# A nanobody against Cas2, swap by swap

The target was the bacterial CRISPR-associated protein Cas2: MANCYIINYDLRKSRDYDSLYAAIRSYGTYAKILESCWAVVSERSATEIRNHLQTVMDEDDGIFVVKSGGAAAWNNVICKNSWLKDNI

The starting nanobody, numbered sequentially along its chain, was: QVQLVESGGGSVQPGGSLRLSCVVSGYTSSIYITGWFRQVPGKGLEWVSGIWSSDGAAYYADSVKGRFTISQDNAKNTVYLQMNSLKPEDTAMYYCAALGYLSEYSRGRIYWGKGTQVTVSS

This is the structural model for those sequences.
């Protein structure tokens, strides 16, 4: 069963993180919610997603992956409202 | 312990093709993802492609999408990178890497091969 996961990170270096963004987009369905916050729908576990994304992050970068609990509120997000309504 | 051995590197002209192989051996049951990174002299390590061991789902950096194809043969514990339409910019040392589970509270373990050189030039 696929779940929606919220992915949050703090990137510490002034470098190109295109590989991180590509890895996030690899999950098939995804949304960029805020500049450092994305959502994905996946059958992988939170641990698998964190481990995957860490391969394209620096050792001192922060990452937090949490399964959506279904209750959410938002305003002025980057992605479409409909994506969040359908998947979060 | 997990060991990775790359092969298939070489020199080709622009527009050419190469197929890299990575044989993964040792205790492999905890490996989630196997993939490829590359390093251009004087620059940092760049992720290229990865494949999920369980179902073969593949994913790619934007710079290689449409030109490179990653695949696996689990019976042979081997991951392949088919590189087509090669450009001078693809010249790099290519490393196979495998990601293994450790725990919820610690970073996953990354195992690295020694690399295979790819050179694209006239």
């Amino acid at each position: 069963m696929a779940n929606c996961y919220i992915i949050n990170y703090d990137l510490r270096k002034s470098r190109d993180y295109d590989s991180l963004y590509a890895a996030i987009r690899s999950y098939g369905t995804y949304a960029k919610i805020l500049e450092s916050c994305w959502a994905v729908v996946s059958e992988r576990s939170a641990t698998e997603i964190r481990n995957h994304l860490q391969t394209v992050m620096d050792e001192d970068d922060g990452i937090f992956v949490v399964k959506s609990g279904g209750a959410a509120a938002w305003n002025n997000v980057i992605c479409k409202n409909s994506w969040l309504k359908d998947n979060i | 312990q997990v060991q990775l051995v790359e092969s298939g590197g070489g020199s080709v002209q622009p527009g050419g093709s190469l197929r890299l192989s990575c044989v993964v051996s040792g205790y492999t049951s905890s490996i989630y993802i196997t993939g490829w990174f590359r390093q251009v002299p004087g620059k940092g390590l760049e992720w290229v492609s990865g494949i999920w061991s369980s179902d073969g789902a593949a994913y790619y950096a934007d710079s290689v999408k449409g030109r490179f194809t990653i695949s696996q043969d689990n019976a042979k514990n081997t991951v392949y990178l088919q590189m087509n339409s090669l450009k001078p910019e693809d010249t790099a040392m290519y490393y196979c890497a495998a990601l293994g589970y450790l725990s919820e509270y610690s970073r996953g373990r990354i195992y690295w091969g020694k690399g295979t050189q790819v050179t694209v030039s006239s």

Every structure and effect described here came from a computer model's assessment of the interface, and none was measured.

## The binder's CDR loops

We began with two swaps in the binder's CDR2, W52Y and D55Y, which together were computed to be unfavorable. They replaced an indole ring and a negative charge with two tyrosines. Neither the start nor this design had a reliable placement on Cas2, so there were no contacts to explain the difference.

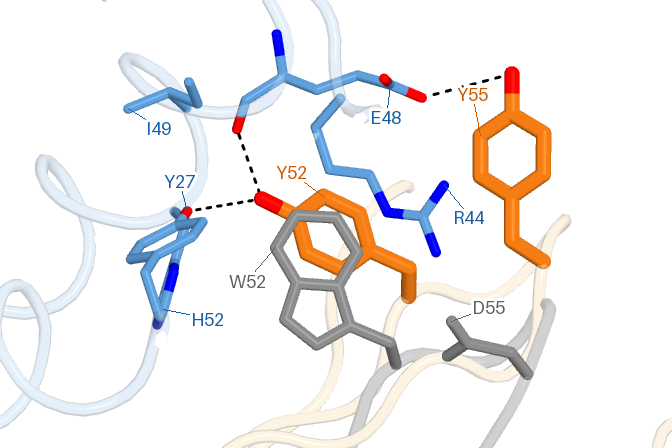
W52Y and D55Y with target Y27, R44, E48, I49 and H52, showing old side chains in gray, new ones in orange and target residues in blue. Each close-up shows one of several predicted models, with close polar atoms joined by dashes; a bond that most other predictions lack is treated as absent in the text.

In CDR3, E104W was also computed to be unfavorable. An acid became a large aromatic, but the binding position remained uncertain, and I can't tie the result to any target residue.

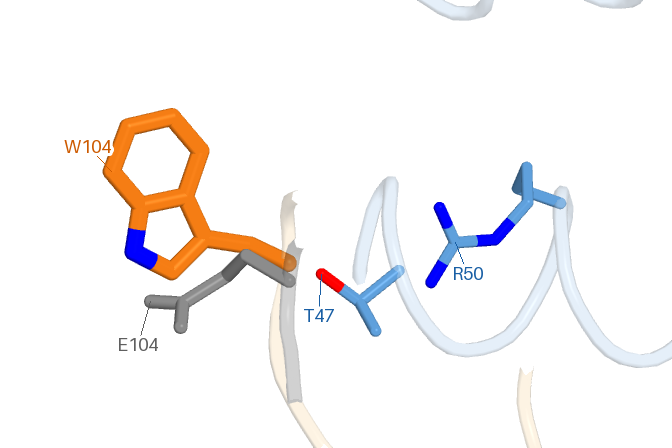
E104W with target T47 and R50.

Next came Y105Q with S106Q, a pair computed to be about neutral. Two glutamines in CDR3 offered new hydrogen-bonding groups, yet the model still could not place the nanobody with confidence.

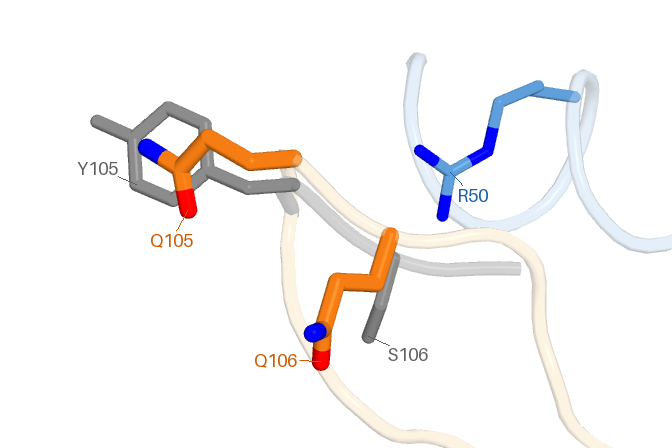
Y105Q and S106Q with target R50.

For G108N, the computed effect was unfavorable. This put a short amide on a flexible CDR3 glycine, again without a dependable pose to interpret. The start remained the running best.

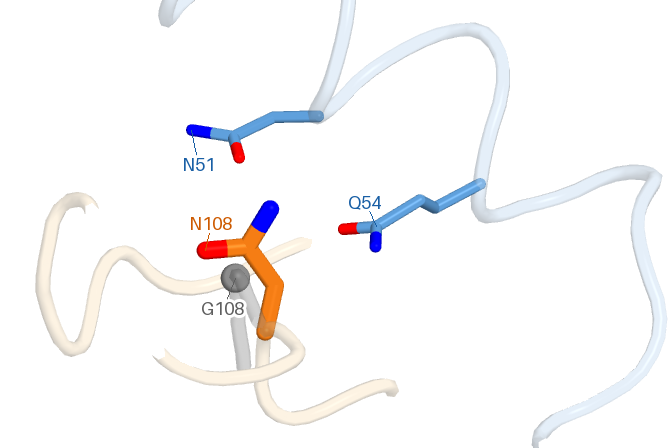
G108N with target N51 and Q54.

## CDR1, CDR3 and the target helix around N51

Y32R in CDR1, together with G108K, was computed to be favorable, and this design became the running best. Now there was a pose to read. The binder's R32 had no consistent partner, while K108 just grazed target Q54. Such sparse contacts did little to explain the gain, and neither swap could be credited alone.

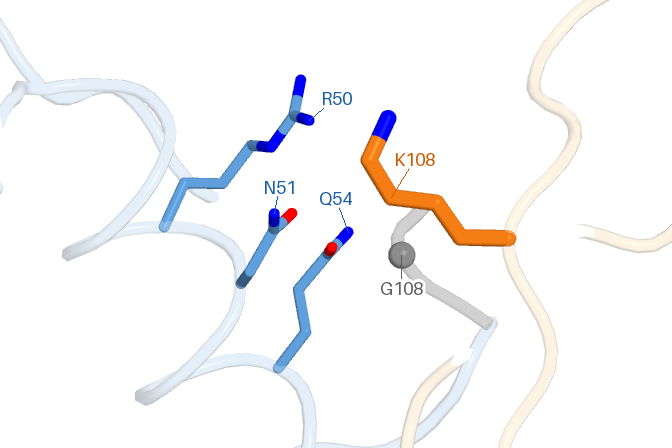
G108K with target R50, N51 and Q54.

On that background, R32Q and Y101Q were computed to be favorable, and both were carried forward. Where arginine had found no partner, Q32 formed a hydrogen bond to target N51, a natural pairing of two amides. At binder position 101, tyrosine had brushed N51, and glutamine brushed both R50 and N51. The new bond may have helped, although the swaps were not separated.

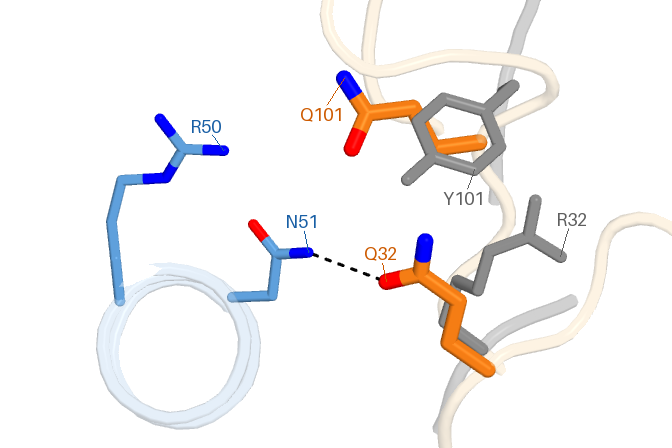
R32Q and Y101Q with target R50 and N51.

The following design combined I33T with K108G and was computed to be unfavorable. The binder's I33 had rested against target H52, a contact the smaller, polar threonine lost. In the running best, K108 lay against target N51 and Q54 and hydrogen-bonded to Q54, despite the nearby positive charge of R50. Glycine only skimmed N51 and Q54.

Elsewhere, binder Q32 gained contacts with target E48, and binder W52 with Y27. But binder F37, W47 and Y59 lost their packing against T55, H52 and Y27, respectively. I would infer that the losses across the interface outweighed the gains.

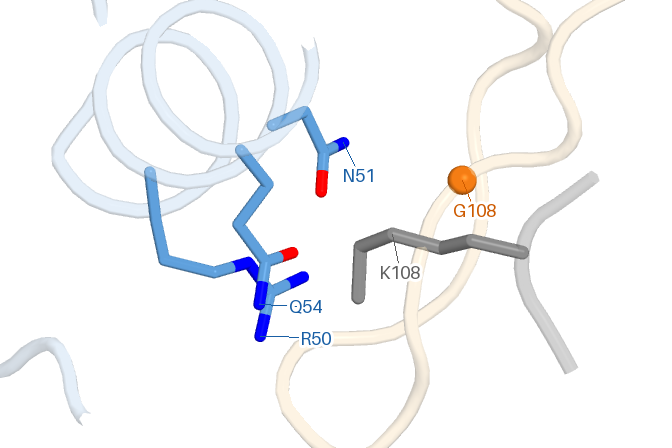
K108G with target R50, N51 and Q54.

T34S, the removal of one methyl group in CDR1, was likewise computed to be unfavorable. Neither side chain touched Cas2 consistently, and binder I110 even gained packing against target T55. The contacts did not account for this result, though threonine may have supported the loop's shape.

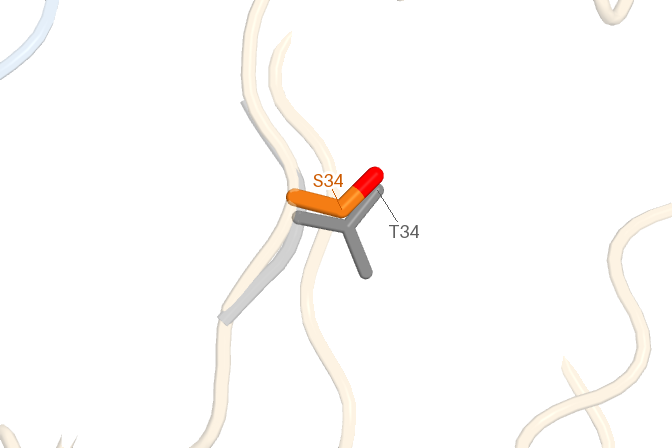
T34S, with no target residue close enough to be drawn.

## CDR2 and the surface around target R44

W52E with L99S was computed to be strongly unfavorable. The binder's W52 had lain against target R44, E48 and H52, and L99, in CDR3, against N51 and T55. With both hydrophobic side chains replaced by polar ones, the model no longer found a reliable pose. Lost packing was a plausible cause, as was placing an acid near target E48.

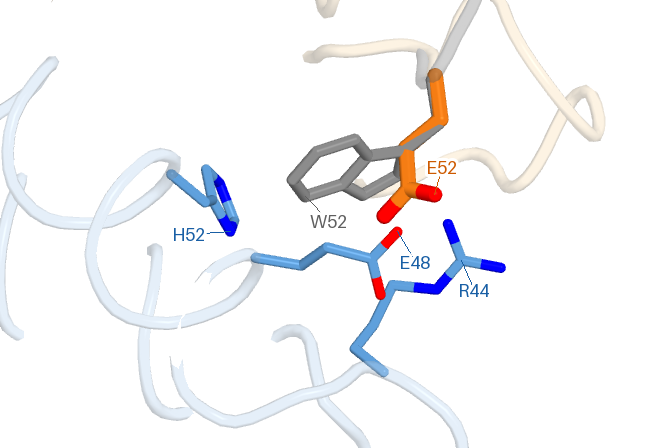
W52E with target R44, E48 and H52, the variant laid onto the earlier design's pose.

A single charge reversal, D55R, was computed to be highly unfavorable. The binder's aspartate had formed a salt bridge with target R44, and with arginine there the placement became uncertain. The likely reading is that an attraction had been exchanged for a repulsion between two positive side chains.

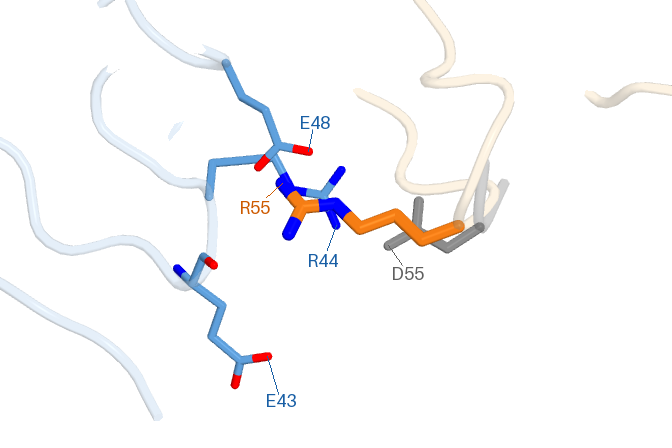
D55R with target E43, R44 and E48, the variant laid onto the earlier design's pose.

Pairing Y59E with L99S also had a strongly unfavorable computed effect. The ring of binder Y59 had covered target S26 and Y27, and without it and the leucine, no dependable pose remained. Notice that L99S appeared in two designs with large losses. That made it a suspect, but each time an aromatic residue had been removed too.

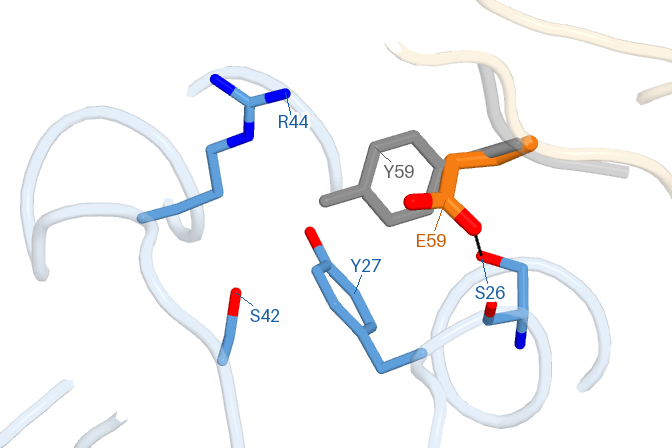
Y59E with target S26, Y27, S42 and R44.

## The binder's position 32 and its CDR3 neighbors

Q32N was computed to be very unfavorable. It kept the amide that had bonded to target N51 but shortened the side chain by one methylene, and confidence in the pose vanished. Reach may have mattered. Still, the earlier R32 design had held a pose without that bond, so its loss was probably only part of the story.

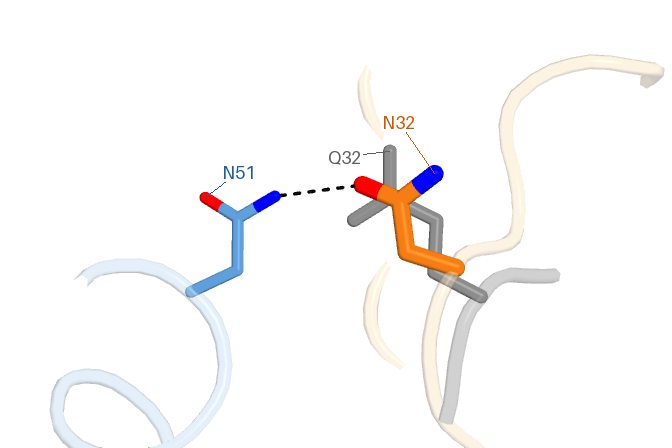
Q32N with target N51.

For Q32S with I110Q, the computed effect was again strongly unfavorable. Serine shortened position 32 further, while glutamine replaced an isoleucine that had only lightly touched target Q54 and T55. No reliable placement survived. This fitted a preference for a longer side chain at 32, though I110Q could have contributed.

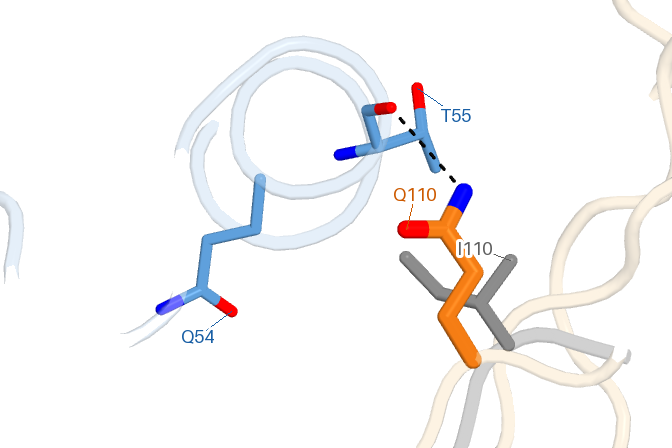
I110Q with target Q54 and T55.

## The aromatic positions and the CDR3 edge

W52F was computed to be strongly favorable and gave us a new running best. Phenylalanine lay against the same target residues as tryptophan had: R44, E48 and H52. Binder Y59 gained packing against R44, while the bond from binder Q32 to target N51 disappeared. Perhaps the smaller ring let CDR2 settle more snugly around R44. Tyrosine had been tried here only alongside D55Y, on the starting design, so it offered no clean comparison.

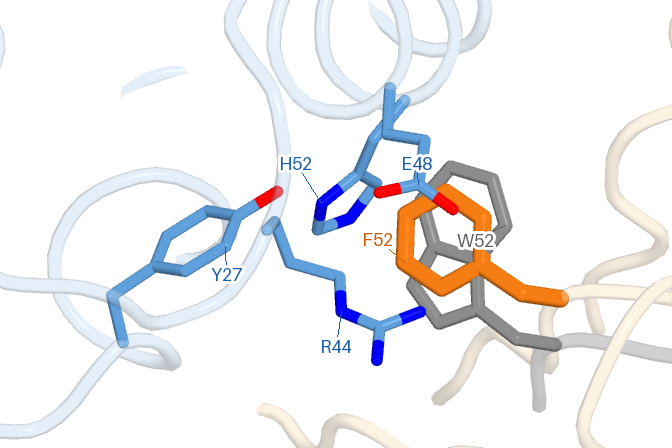
W52F with target Y27, R44, E48 and H52.

S54F with K108R was computed to be roughly neutral and was not kept. The binder's S54 had just reached target E48, whereas phenylalanine found no steady partner. In this running best, K108 was notable only for sitting near target R50. Arginine kept that like-charge pairing, while adding packing against R50 and Q54 and a hydrogen bond to Q54. These extra contacts brought the pair no net gain.

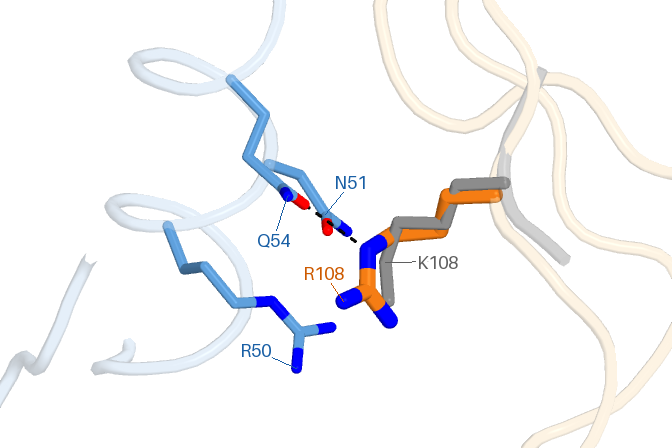
K108R with target R50, N51 and Q54.

Y59W with I110G was computed to be strongly unfavorable. The pose shifted, and where binder Y59 had spanned target S26, Y27 and R44, tryptophan met H52 instead. Glycine gave up the light contact of I110 with target Q54 and T55. Binder Q32 gained hydrogen bonds to T47 and N51 and packing against E48.

The framework, however, lost contacts: binder F37 left target V56, and the backbone hydrogen bonds from binder L45 and W47 to target S19 were gone. The larger ring may have displaced the nanobody, but I could not separate its effect from the glycine's.

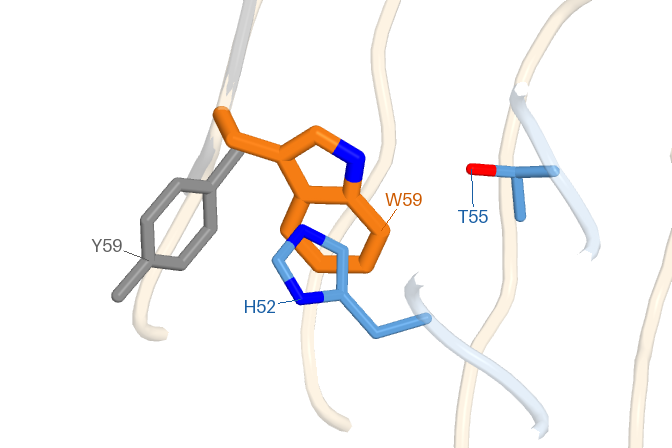
Y59W with target H52 and T55, the old binder laid onto the new pose.

## The whole interface

The best design overall carried Y32Q, W52F, Y101Q and G108K. It was computed to be far more favorable than the start, and its predicted interface was confident.

Its sequence was: QVQLVESGGGSVQPGGSLRLSCVVSGYTSSIQITGWFRQVPGKGLEWVSGIFSSDGAAYYADSVKGRFTISQDNAKNTVYLQMNSLKPEDTAMYYCAALGQLSEYSRKRIYWGKGTQVTVSS

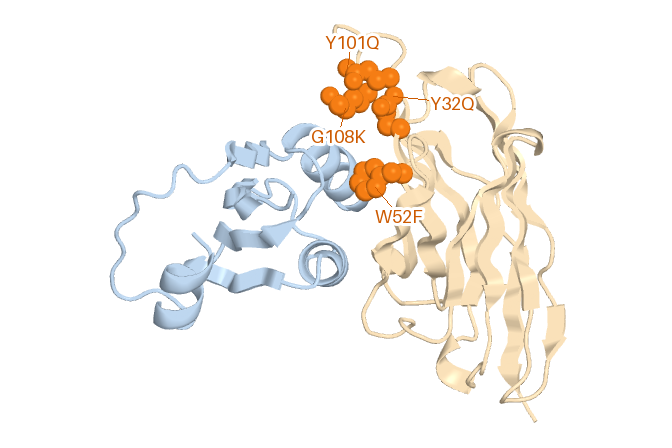
The final complex, with the target in pale blue, the binder in pale orange and side chains that differ from the start as orange spheres.

So what did this target want from a binder? The predictions favored hydrophobic and aromatic side chains spread over two target helices. Binder W47 covered target S19, A22, A23, S26, H52 and V56, with F37 against T55 and V56, and the backbones of L45 and W47 bonded to S19. These framework positions were never swapped, so their importance was inferred from contacts.

In the loops, the clearest predicted preferences were phenylalanine over tryptophan at 52, an acid at 55 facing target R44, and glutamine over asparagine at 32, even though Q32 ended without its hydrogen bond. The predictions also supported keeping binder Y59 against target S26, Y27 and R44, I33 against H52, and L99 against N51 and T55, although those were changed only in pairs. At 108, a long basic side chain was tolerated despite target R50.

The things to avoid, by the same predictions, were a positive charge at binder position 55, short side chains at 32, serine at 34, and combinations that turned the hydrophobic contacts polar or disturbed the framework's seat on the target helices.